# Editing a nanobody against a Sphingomonas YjfI family protein

The target is a YjfI family protein from Sphingomonas.

Target sequence: MAEPWTIDALAEALRGYDGEFAVQPLEGDEPVLHVTMREHGDLAVFLSAAGDQIVASTLLWPVDEQADADAFNRFILKAQKVVPLSNFAITEVDGRDYYELVGELAAASPIEMIVLELRVLADNAISAADDLRTAFAA

Starting nanobody, numbered sequentially along the chain: QVQLQESGGGLVQPGGSLRLSCIASGRIFEIYDMGWFRQVPGKERTFVSGIFLEDGYRYYVNSVKGRFTISRDRAKNTVYLQMNSLKPEDTAVYYCAALRRGGFRFYWGQGTQVTVSS

A model of the two together, with the target as the first chain:
């Protein structure tokens, strides 16, 4: 029977991936891992494992820096349905709205699926920052 | 691989019109959006217009709304940009672009020069 992941169990499992992930639990009220994606430019991905799901998240860029944000937001809502294992969201950090890329998995997902999610999310975040952000820059 | 080839650029007077074309070839099933960007020397490339290939939804930067129209010919794997009421500030190299399925990577054409000058 598959049990839901704890943050400590996730951290241990990810450390088994030959240095691909640098993993640090974060201080706070909720169990969150800071995952450094060593093969994706040290991109920071945050994993939470609470309740019935695992959520992977990475911060992109501030909404207020996006040229034509209303048009961009509508475009991305349409475009993201063909992008695997990742969706755009807006989240507030220190009083400022940021674009965020998010993925969700069942709480008991095999580690291989969690690793796949991390890799795909990181690839999508980099391509968004490299190509999508700069393509819409004003 | 997808190759994009633009045509239709040229010199035109203010108030005039041009129609740009972009033919896609190769693994065209890999793209889900096509559109146009433009670049003035010394500045970043900026978005002009796009069209989603699934449903034909069209979108534009505010500065060209009402003057430019994007369209497509599915049979020829071609998108067009009809540019009317051209202004000197529309002068740029226009690039065709296509978004690749499975991420946010673009394929780019070589560019076609549009010059609006009296």
């Amino acid at each position: 029977m598959a049990e839901p992941w704890t943050i400590d169990a996730l951290a241990e499992a990810l450390r088994g991936y030959d240095g691909e992930f640098a993993v640090q639990p974060l201080e706070g009220d909720e169990p969150v891992l800071h995952v450094t994606m060593r093969e994706h430019g040290d991109l920071a991905v945050f994993l939470s494992a609470a309740g019935d799901q695992i959520v992977a998240s990475t911060l992109l860029w501030p909404v207020d820096e996006q040229a034509d944000a209303d048009a961009f937001n509508r475009f991305i809502l349409k475009a993201q349905k063909v992008v695997p294992l990742s969706n755009f969201a807006i989240t507030e950090v220190d009083g400022r709205d940021y674009y965020e890329l998010v993925g969700e998995l069942a709480a008991a997902s095999p580690i291989e699926m969690i690793v796949l999610e991390l890799r795909v999310l990181a690839d999508n975040a980099i391509s968004a920052a490299d190509d999508l952000r700069t393509a819409f820059a004003a | 691989q997808v190759q994009l080839q633009e045509s239709g650029g040229g010199l035109v007077q203010p108030g005039g019109s041009l129609r740009l074309s972009c033919i896609a070839s190769g693994r065209i099933f890999e793209i889900y959006d096509m559109g146009w960007f433009r670049q003035v020397p010394g500045k970043e490339r900026t978005f002009v217009s796009g069209i989603f290939l699934e449903d034909g939804y069209r979108y534009y930067v505010n500065s060209v709304k009402g003057r430019f129209t994007i369209s497509r010919d599915r049979a020829k794997n071609t998108v067009y940009l009809q540019m009317n009421s051209l202004k000197p500030e529309d002068t740029a190299v226009y690039y065709c672009a296509a978004l690749r399925r499975g991420g946010f990577r673009f394929y780019w054409g070589q560019g076609t020069q549009v010059t609006v000058s009296s």

All structures and binding effects described here are computational predictions, with no experimental measurements behind them.

## Mutant 1: Gly103Ser

The binder's Gly103, in CDR3, only grazes target Val83, Pro84 and Asn124. Giving it serine's small polar side chain is predicted to be beneficial, and this mutant becomes the incumbent. Ser103 still brushes Val83 and Asn124, so the contacts do not explain the gain. Serine is less flexible than glycine and may steady the loop.

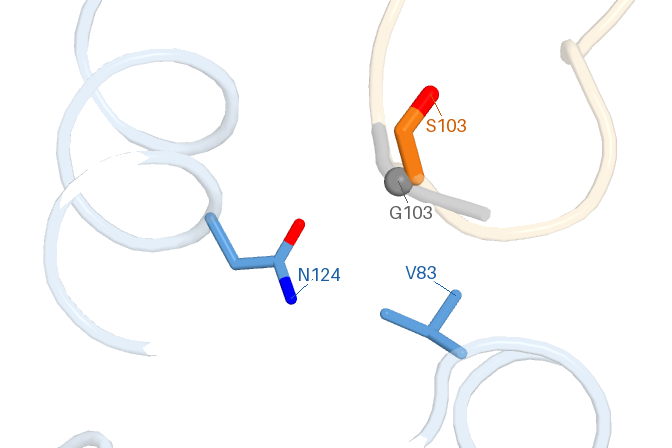
Gly103Ser near target Val83 and Asn124, with the old side chain gray, the new one orange and target residues blue. Throughout, dashed lines are the polar contacts of just the one model drawn; only those that persist from model to model count as bonds in the text.

## Mutant 2: Asp55Ile, Leu99Val, Phe104His and Arg105Asn

In CDR2, the binder's Asp55 forms a salt bridge with target Lys78. In CDR3, Leu99 rests on target Phe75, Arg105 lies against target Ser127, and Phe104 fills a largely hydrophobic pocket lined by target Ile76, Val83, Phe88, Asn124, Ser127, Ala128 and Leu132.

Predicted binding is far weaker, and the incumbent stays. The mutant cannot be placed reliably on the target. Removing a charge pair and putting polar histidine in the pocket are both plausible causes, but the edits cannot be judged separately.

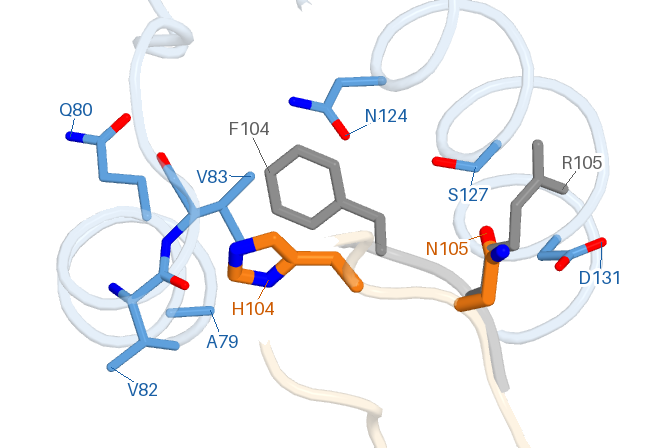
Phe104His and Arg105Asn, laid onto the incumbent's pose, near target Ala79, Val83, Asn124, Ser127 and Asp131.

## Mutant 3: Tyr59Trp, Arg101Val, Arg105Glu and Phe106Val

The binder's Tyr59, in CDR2, leans on target Phe75. In CDR3, Arg101 skims target Val82, Arg105 meets target Ser127, and Phe106 covers target Asp131, Leu132 and Ala135.

This combination is predicted to be strongly deleterious and is discarded. No dependable binding arrangement emerges. Glutamate may be repelled by the target's nearby Asp130 and Asp131, and valine offers less surface than phenylalanine, though neither effect is isolated.

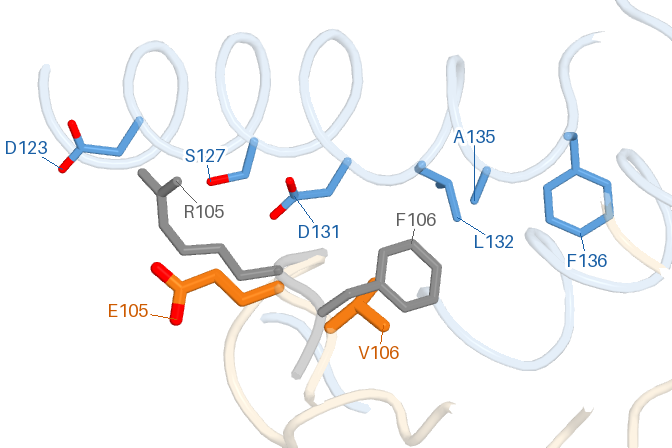
Phe106Val and Arg105Glu near target Ser127, Asp131, Leu132, Ala135 and Phe136.

## Mutant 4: Arg101Tyr

Here the binder's Arg101, with its glancing contact to target Val82, changes alone. The edit is predicted to be roughly neutral, so the incumbent keeps its arginine. Tyr101 sits more fully against Val82, as suits a ring beside a hydrophobic side chain, but that extra contact apparently counts for little.

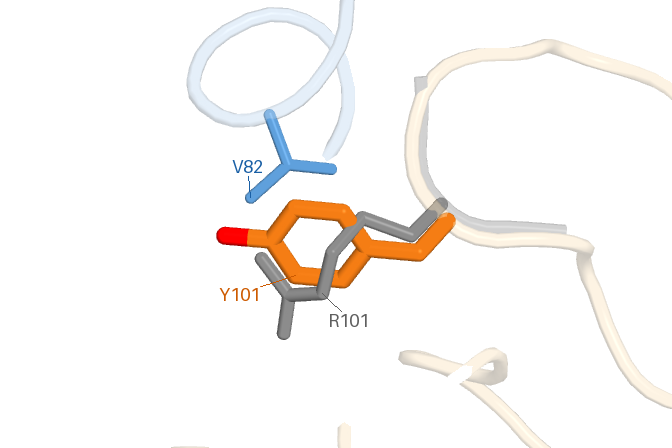
Arg101Tyr beside target Val82.

## Mutant 5: Gly102Val

The backbone of the binder's Gly102, in CDR3, forms a hydrogen bond with the backbone of target Val82. Valine here is predicted to impair binding severely, leaving the incumbent in place. The modelled complex becomes too uncertain to assign contacts. Glycine permits close approach and unusual backbone angles, and a branched side chain probably interferes with one or both.

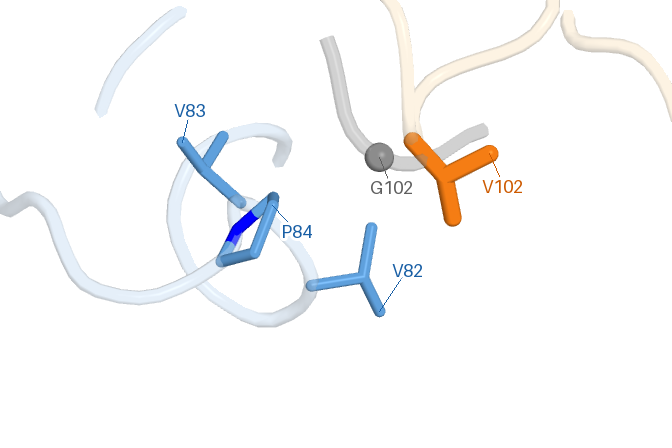
Gly102Val next to target Val82, Val83 and Pro84.

## Mutant 6: Tyr59Thr

The ring of the binder's Tyr59 lies against Phe75 on a target helix. The threonine mutant is a poorer predicted binder and is set aside.

Thr59 keeps no consistent hold on the target. Binder Leu99 also loses target Phe75, and binder Phe106 loses target Ala135, while new contacts appear around target Gln80, Lys81 and Val82. Threonine is probably too short to replace the ring, allowing the binder to shift.

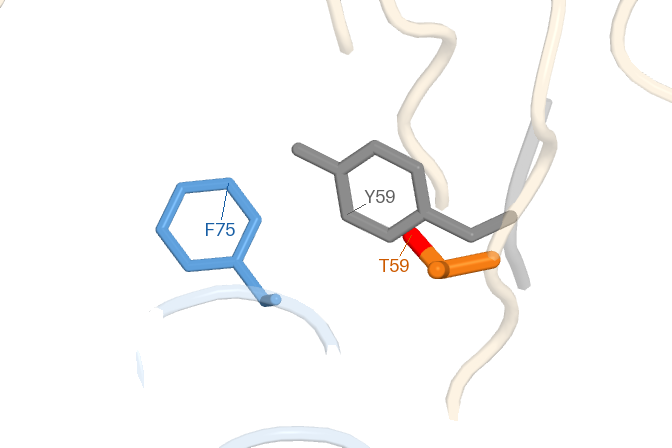
Tyr59Thr and target Phe75.

## Mutant 7: Tyr32His

In CDR1, the binder's Tyr32 spans target Ala79 and Val82. With histidine in its place, predicted binding is weaker, and tyrosine is retained.

His32 keeps Val82 but gives up Ala79. Binder Phe104 picks up target Gln80 and Leu101, yet binder Leu99 and Phe106 again part from target Phe75 and Ala135, respectively. The smaller, more polar ring seems less suited to this nonpolar patch.

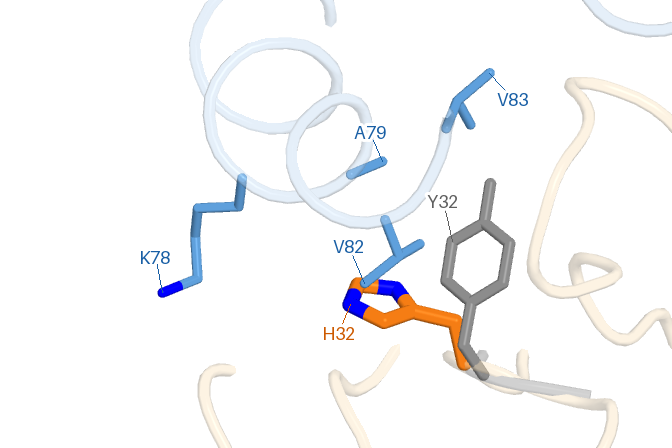
Tyr32His near target Lys78, Ala79, Val82 and Val83.

## Mutant 8: Ile28Thr, Leu99Ile, Arg101Tyr and Phe104Trp

The binder's Ile28, in CDR1, makes no lasting contact with the target. Its Leu99 touches target Phe75, Arg101 grazes target Val82, and Phe104 occupies the pocket around target Phe88. Together the edits are predicted to improve binding, and all four pass into the new incumbent.

Thr28 remains out of contact, Ile99 keeps Phe75, and Tyr101 settles on Val82. Trp104 retains the pocket contacts, extends to target Phe75, Ala79 and Gln80, and makes a backbone hydrogen bond to target Ser127. The gain comes despite the loss of a salt bridge between binder Glu54 and target Lys81. Fuller occupation of the pocket is an appealing explanation, but this mutant alone cannot assign credit.

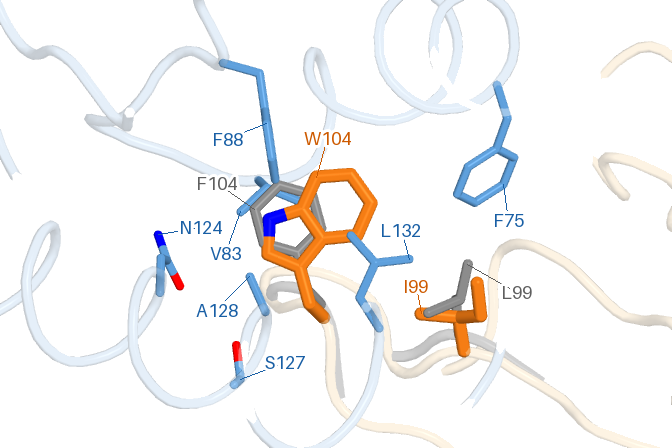
Phe104Trp and Leu99Ile among target Phe75, Val83, Phe88, Asn124, Ser127, Ala128 and Leu132.

## Mutant 9: Trp104Phe

The binder's Trp104 bridges the target helix bearing Phe75 and the one bearing Leu132, also reaching target Phe88 on a strand. Returning it alone to phenylalanine is predicted to be deleterious, so tryptophan stays.

Phe104 preserves the backbone hydrogen bond and much of the pocket but loses target Phe75, Ile76, Ala79 and Gln80. This isolates a contribution from tryptophan, most likely because its larger ring system reaches both helices more fully.

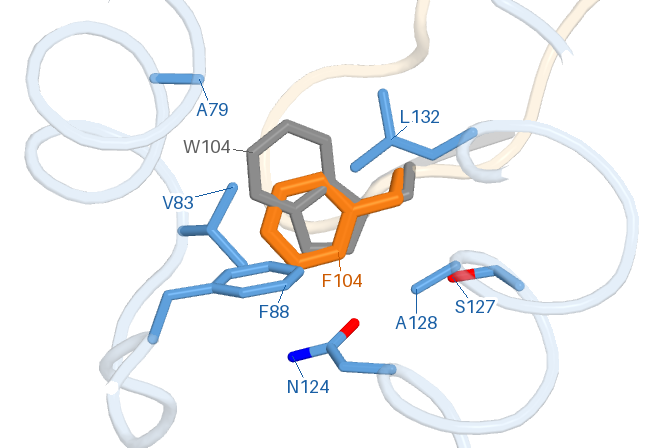
Trp104Phe among target Ala79, Val83, Phe88, Asn124, Ser127, Ala128 and Leu132.

## Mutant 10: Phe52Trp

The binder's Phe52, in CDR2, nestles against target Phe75, Lys78 and Ala79. Enlarging it to tryptophan gives a poorer predicted binder, and the incumbent is unchanged. Trp52 keeps Lys78 and Ala79 and gains target Lys81 and Val82, but leaves Phe75. The aromatic contact with Phe75 may be worth more than those that replace it.

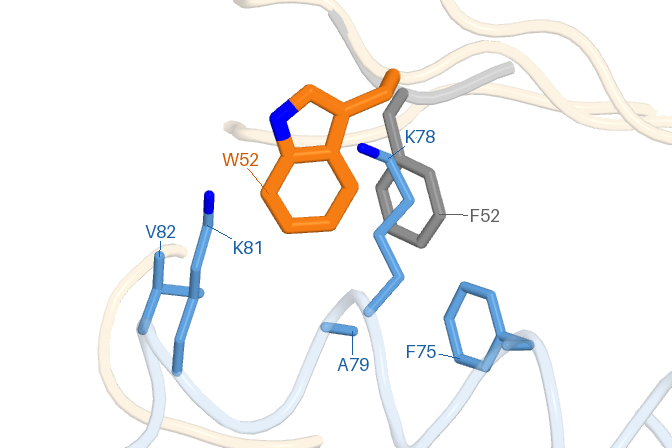
Phe52Trp near target Phe75, Lys78, Ala79, Lys81 and Val82.

## Mutant 11: Asp55Glu

The binder's Asp55 pairs with the positive charge of target Lys78, and glutamate offers the same negative charge on a longer side chain. The edit is predicted to impair binding and is not kept.

Glu55 finds no stable partner. Binder Tyr57 loses its hydrogen bond to target Arg74, binder Tyr32 loses target Ala79, and binder Tyr59 moves from target Phe75 to Arg74 and Lys78, while binder Phe47 picks up Phe75. The salt bridge evidently depends on reach as well as charge.

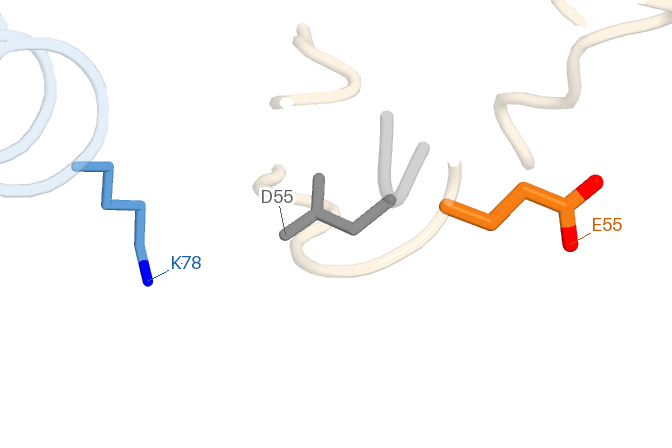
Asp55Glu and target Lys78.

## Mutant 12: Asp55Gln, Gly102Asp, Trp104Phe and Phe106Met

On the binder, Asp55 pairs with target Lys78, Gly102 bonds to the backbone of target Val82, and Trp104 fills the pocket. Phe106 covers target Asp131, Leu132 and Ala135, with a backbone hydrogen bond to Asp131.

The mutant is a much poorer predicted binder and goes no further. It yields no trustworthy model of the complex. Trp104Phe and other edits at positions 55 and 102 were each unfavorable alone, so several losses may add up. Methionine's own effect is unknown.

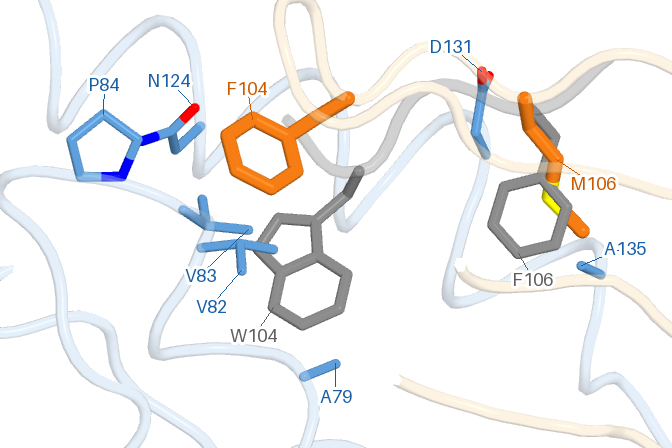
Trp104Phe and Phe106Met, laid onto the incumbent's pose, near target Ala79, Val83, Asn124, Asp131 and Ala135.

## Mutant 13: Asp33Ser, Ile99Leu, Tyr101Arg and Trp104Phe

The binder's Asp33, in CDR1, lightly touches target Phe75, which Ile99 meets more firmly. Binder Tyr101 rests on target Val82, and Trp104 sits in the pocket. Predicted binding is weaker with these edits, and none is adopted.

Ser33 still grazes Phe75, Leu99 shifts to target Ala79, and Arg101 holds Val82. Phe104 stays in the pocket but loses Phe75, Ala79 and the hydrogen bond to target Ser127. The salt bridge from binder Glu54 to target Lys81 returns without rescuing the design. Losing tryptophan could account for the decline, although the other edits may contribute.

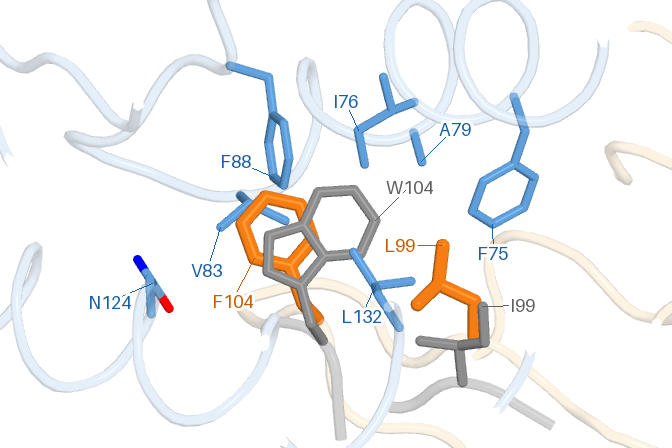
Trp104Phe and Ile99Leu among target Phe75, Ile76, Ala79, Val83, Phe88, Asn124 and Leu132.

## Mutant 14: Asp33Asn

The binder's Asp33, at the fringe of target Phe75, changes to an uncharged residue of similar shape. This is predicted to be beneficial, and the mutant takes over as incumbent.

Asn33 makes the same faint contact, so the contacts offer no explanation. Removing a charge beside a hydrophobic ring may lower the cost of excluding water. Serine also removes that charge, but its effect in mutant 13 cannot be separated from the accompanying edits.

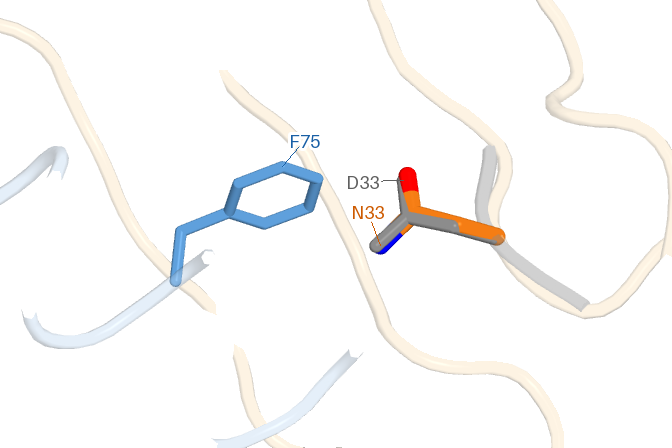
Asp33Asn beside target Phe75.

## Mutant 15: Gly102Ile

The binder's Gly102 meets target Val82 through a hydrogen bond between backbones. Substituting isoleucine is predicted to be strongly deleterious, and glycine remains. Ile102 contacts target Pro84, but the hydrogen bond is gone. As with valine, the likely problem is a bulky, branched side chain where the backbones need to approach closely.

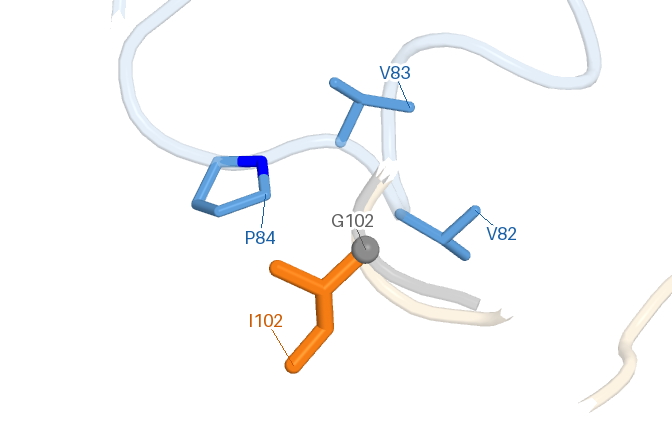
Gly102Ile next to target Val82, Val83 and Pro84.

## Mutant 16: Tyr57Arg

The binder's Tyr57, in CDR2, forms a hydrogen bond with target Arg74 and lies along target Lys78. With arginine here, predicted binding is far weaker, and the incumbent stands.

Arg57 ends up close to the like charge of target Lys81. Binder Tyr59 gains contact with Lys78, but the salt bridge from binder Asp55 to that lysine breaks. Adding positive charge to an already basic patch probably disrupts this edge of the interface.

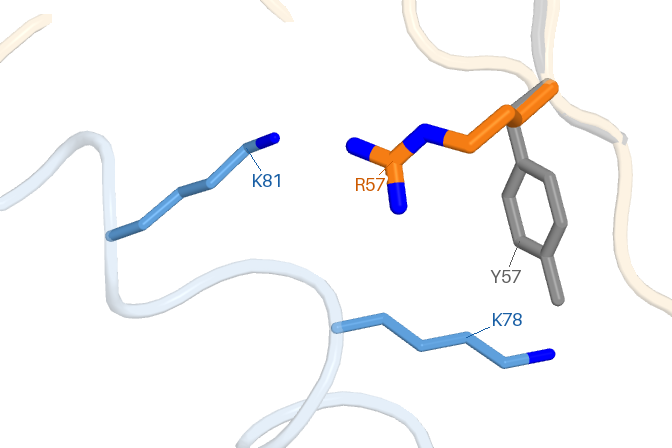
Tyr57Arg near target Lys78 and Lys81, with the old binder laid onto the new pose.

## What this target wants from a binder

The best design is mutant 14, carrying Ile28Thr, Asp33Asn, Leu99Ile, Arg101Tyr, Gly103Ser and Phe104Trp. It is a far better predicted binder than the starting nanobody, although its modelled interface is only moderately certain.

Final sequence: QVQLQESGGGLVQPGGSLRLSCIASGRTFEIYNMGWFRQVPGKERTFVSGIFLEDGYRYYVNSVKGRFTISRDRAKNTVYLQMNSLKPEDTAVYYCAAIRYGSWRFYWGQGTQVTVSS

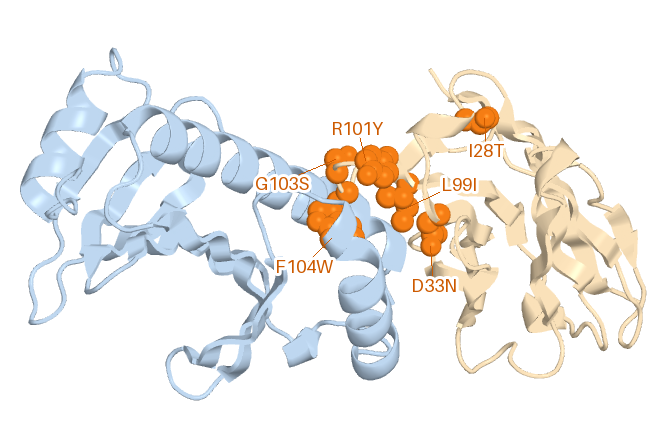
The whole final complex, with the target pale blue, the binder pale orange and side chains that differ from the start as orange spheres.

The predictions favor a large aromatic anchor at binder position 104, with tryptophan preferred to phenylalanine between the target's helices. Nearby, they favor glycine at 102, bonded to the backbone of target Val82, and serine over glycine at 103.

Along the target helix bearing Phe75, Ala79 and Val82, the favored binder residues are the aromatic Tyr32, Phe52 and Tyr59, with uncharged Asn33 at the fringe. The basic patch at target Arg74 and Lys78 suits binder Tyr57 and the short, acidic Asp55.

On the other helix, binder Arg105 forms salt bridges with target Asp130 and Asp131, while binder Phe106 and the framework's Phe37, Phe47 and Trp108 cover the region from target Leu132 to Phe136. None of these was edited alone, so their individual importance is less certain.

The predictions argue against branched side chains at binder position 102, positive charge at 57, a longer acid at 55, a bigger ring at 52, and smaller residues at 32, 59 or 104.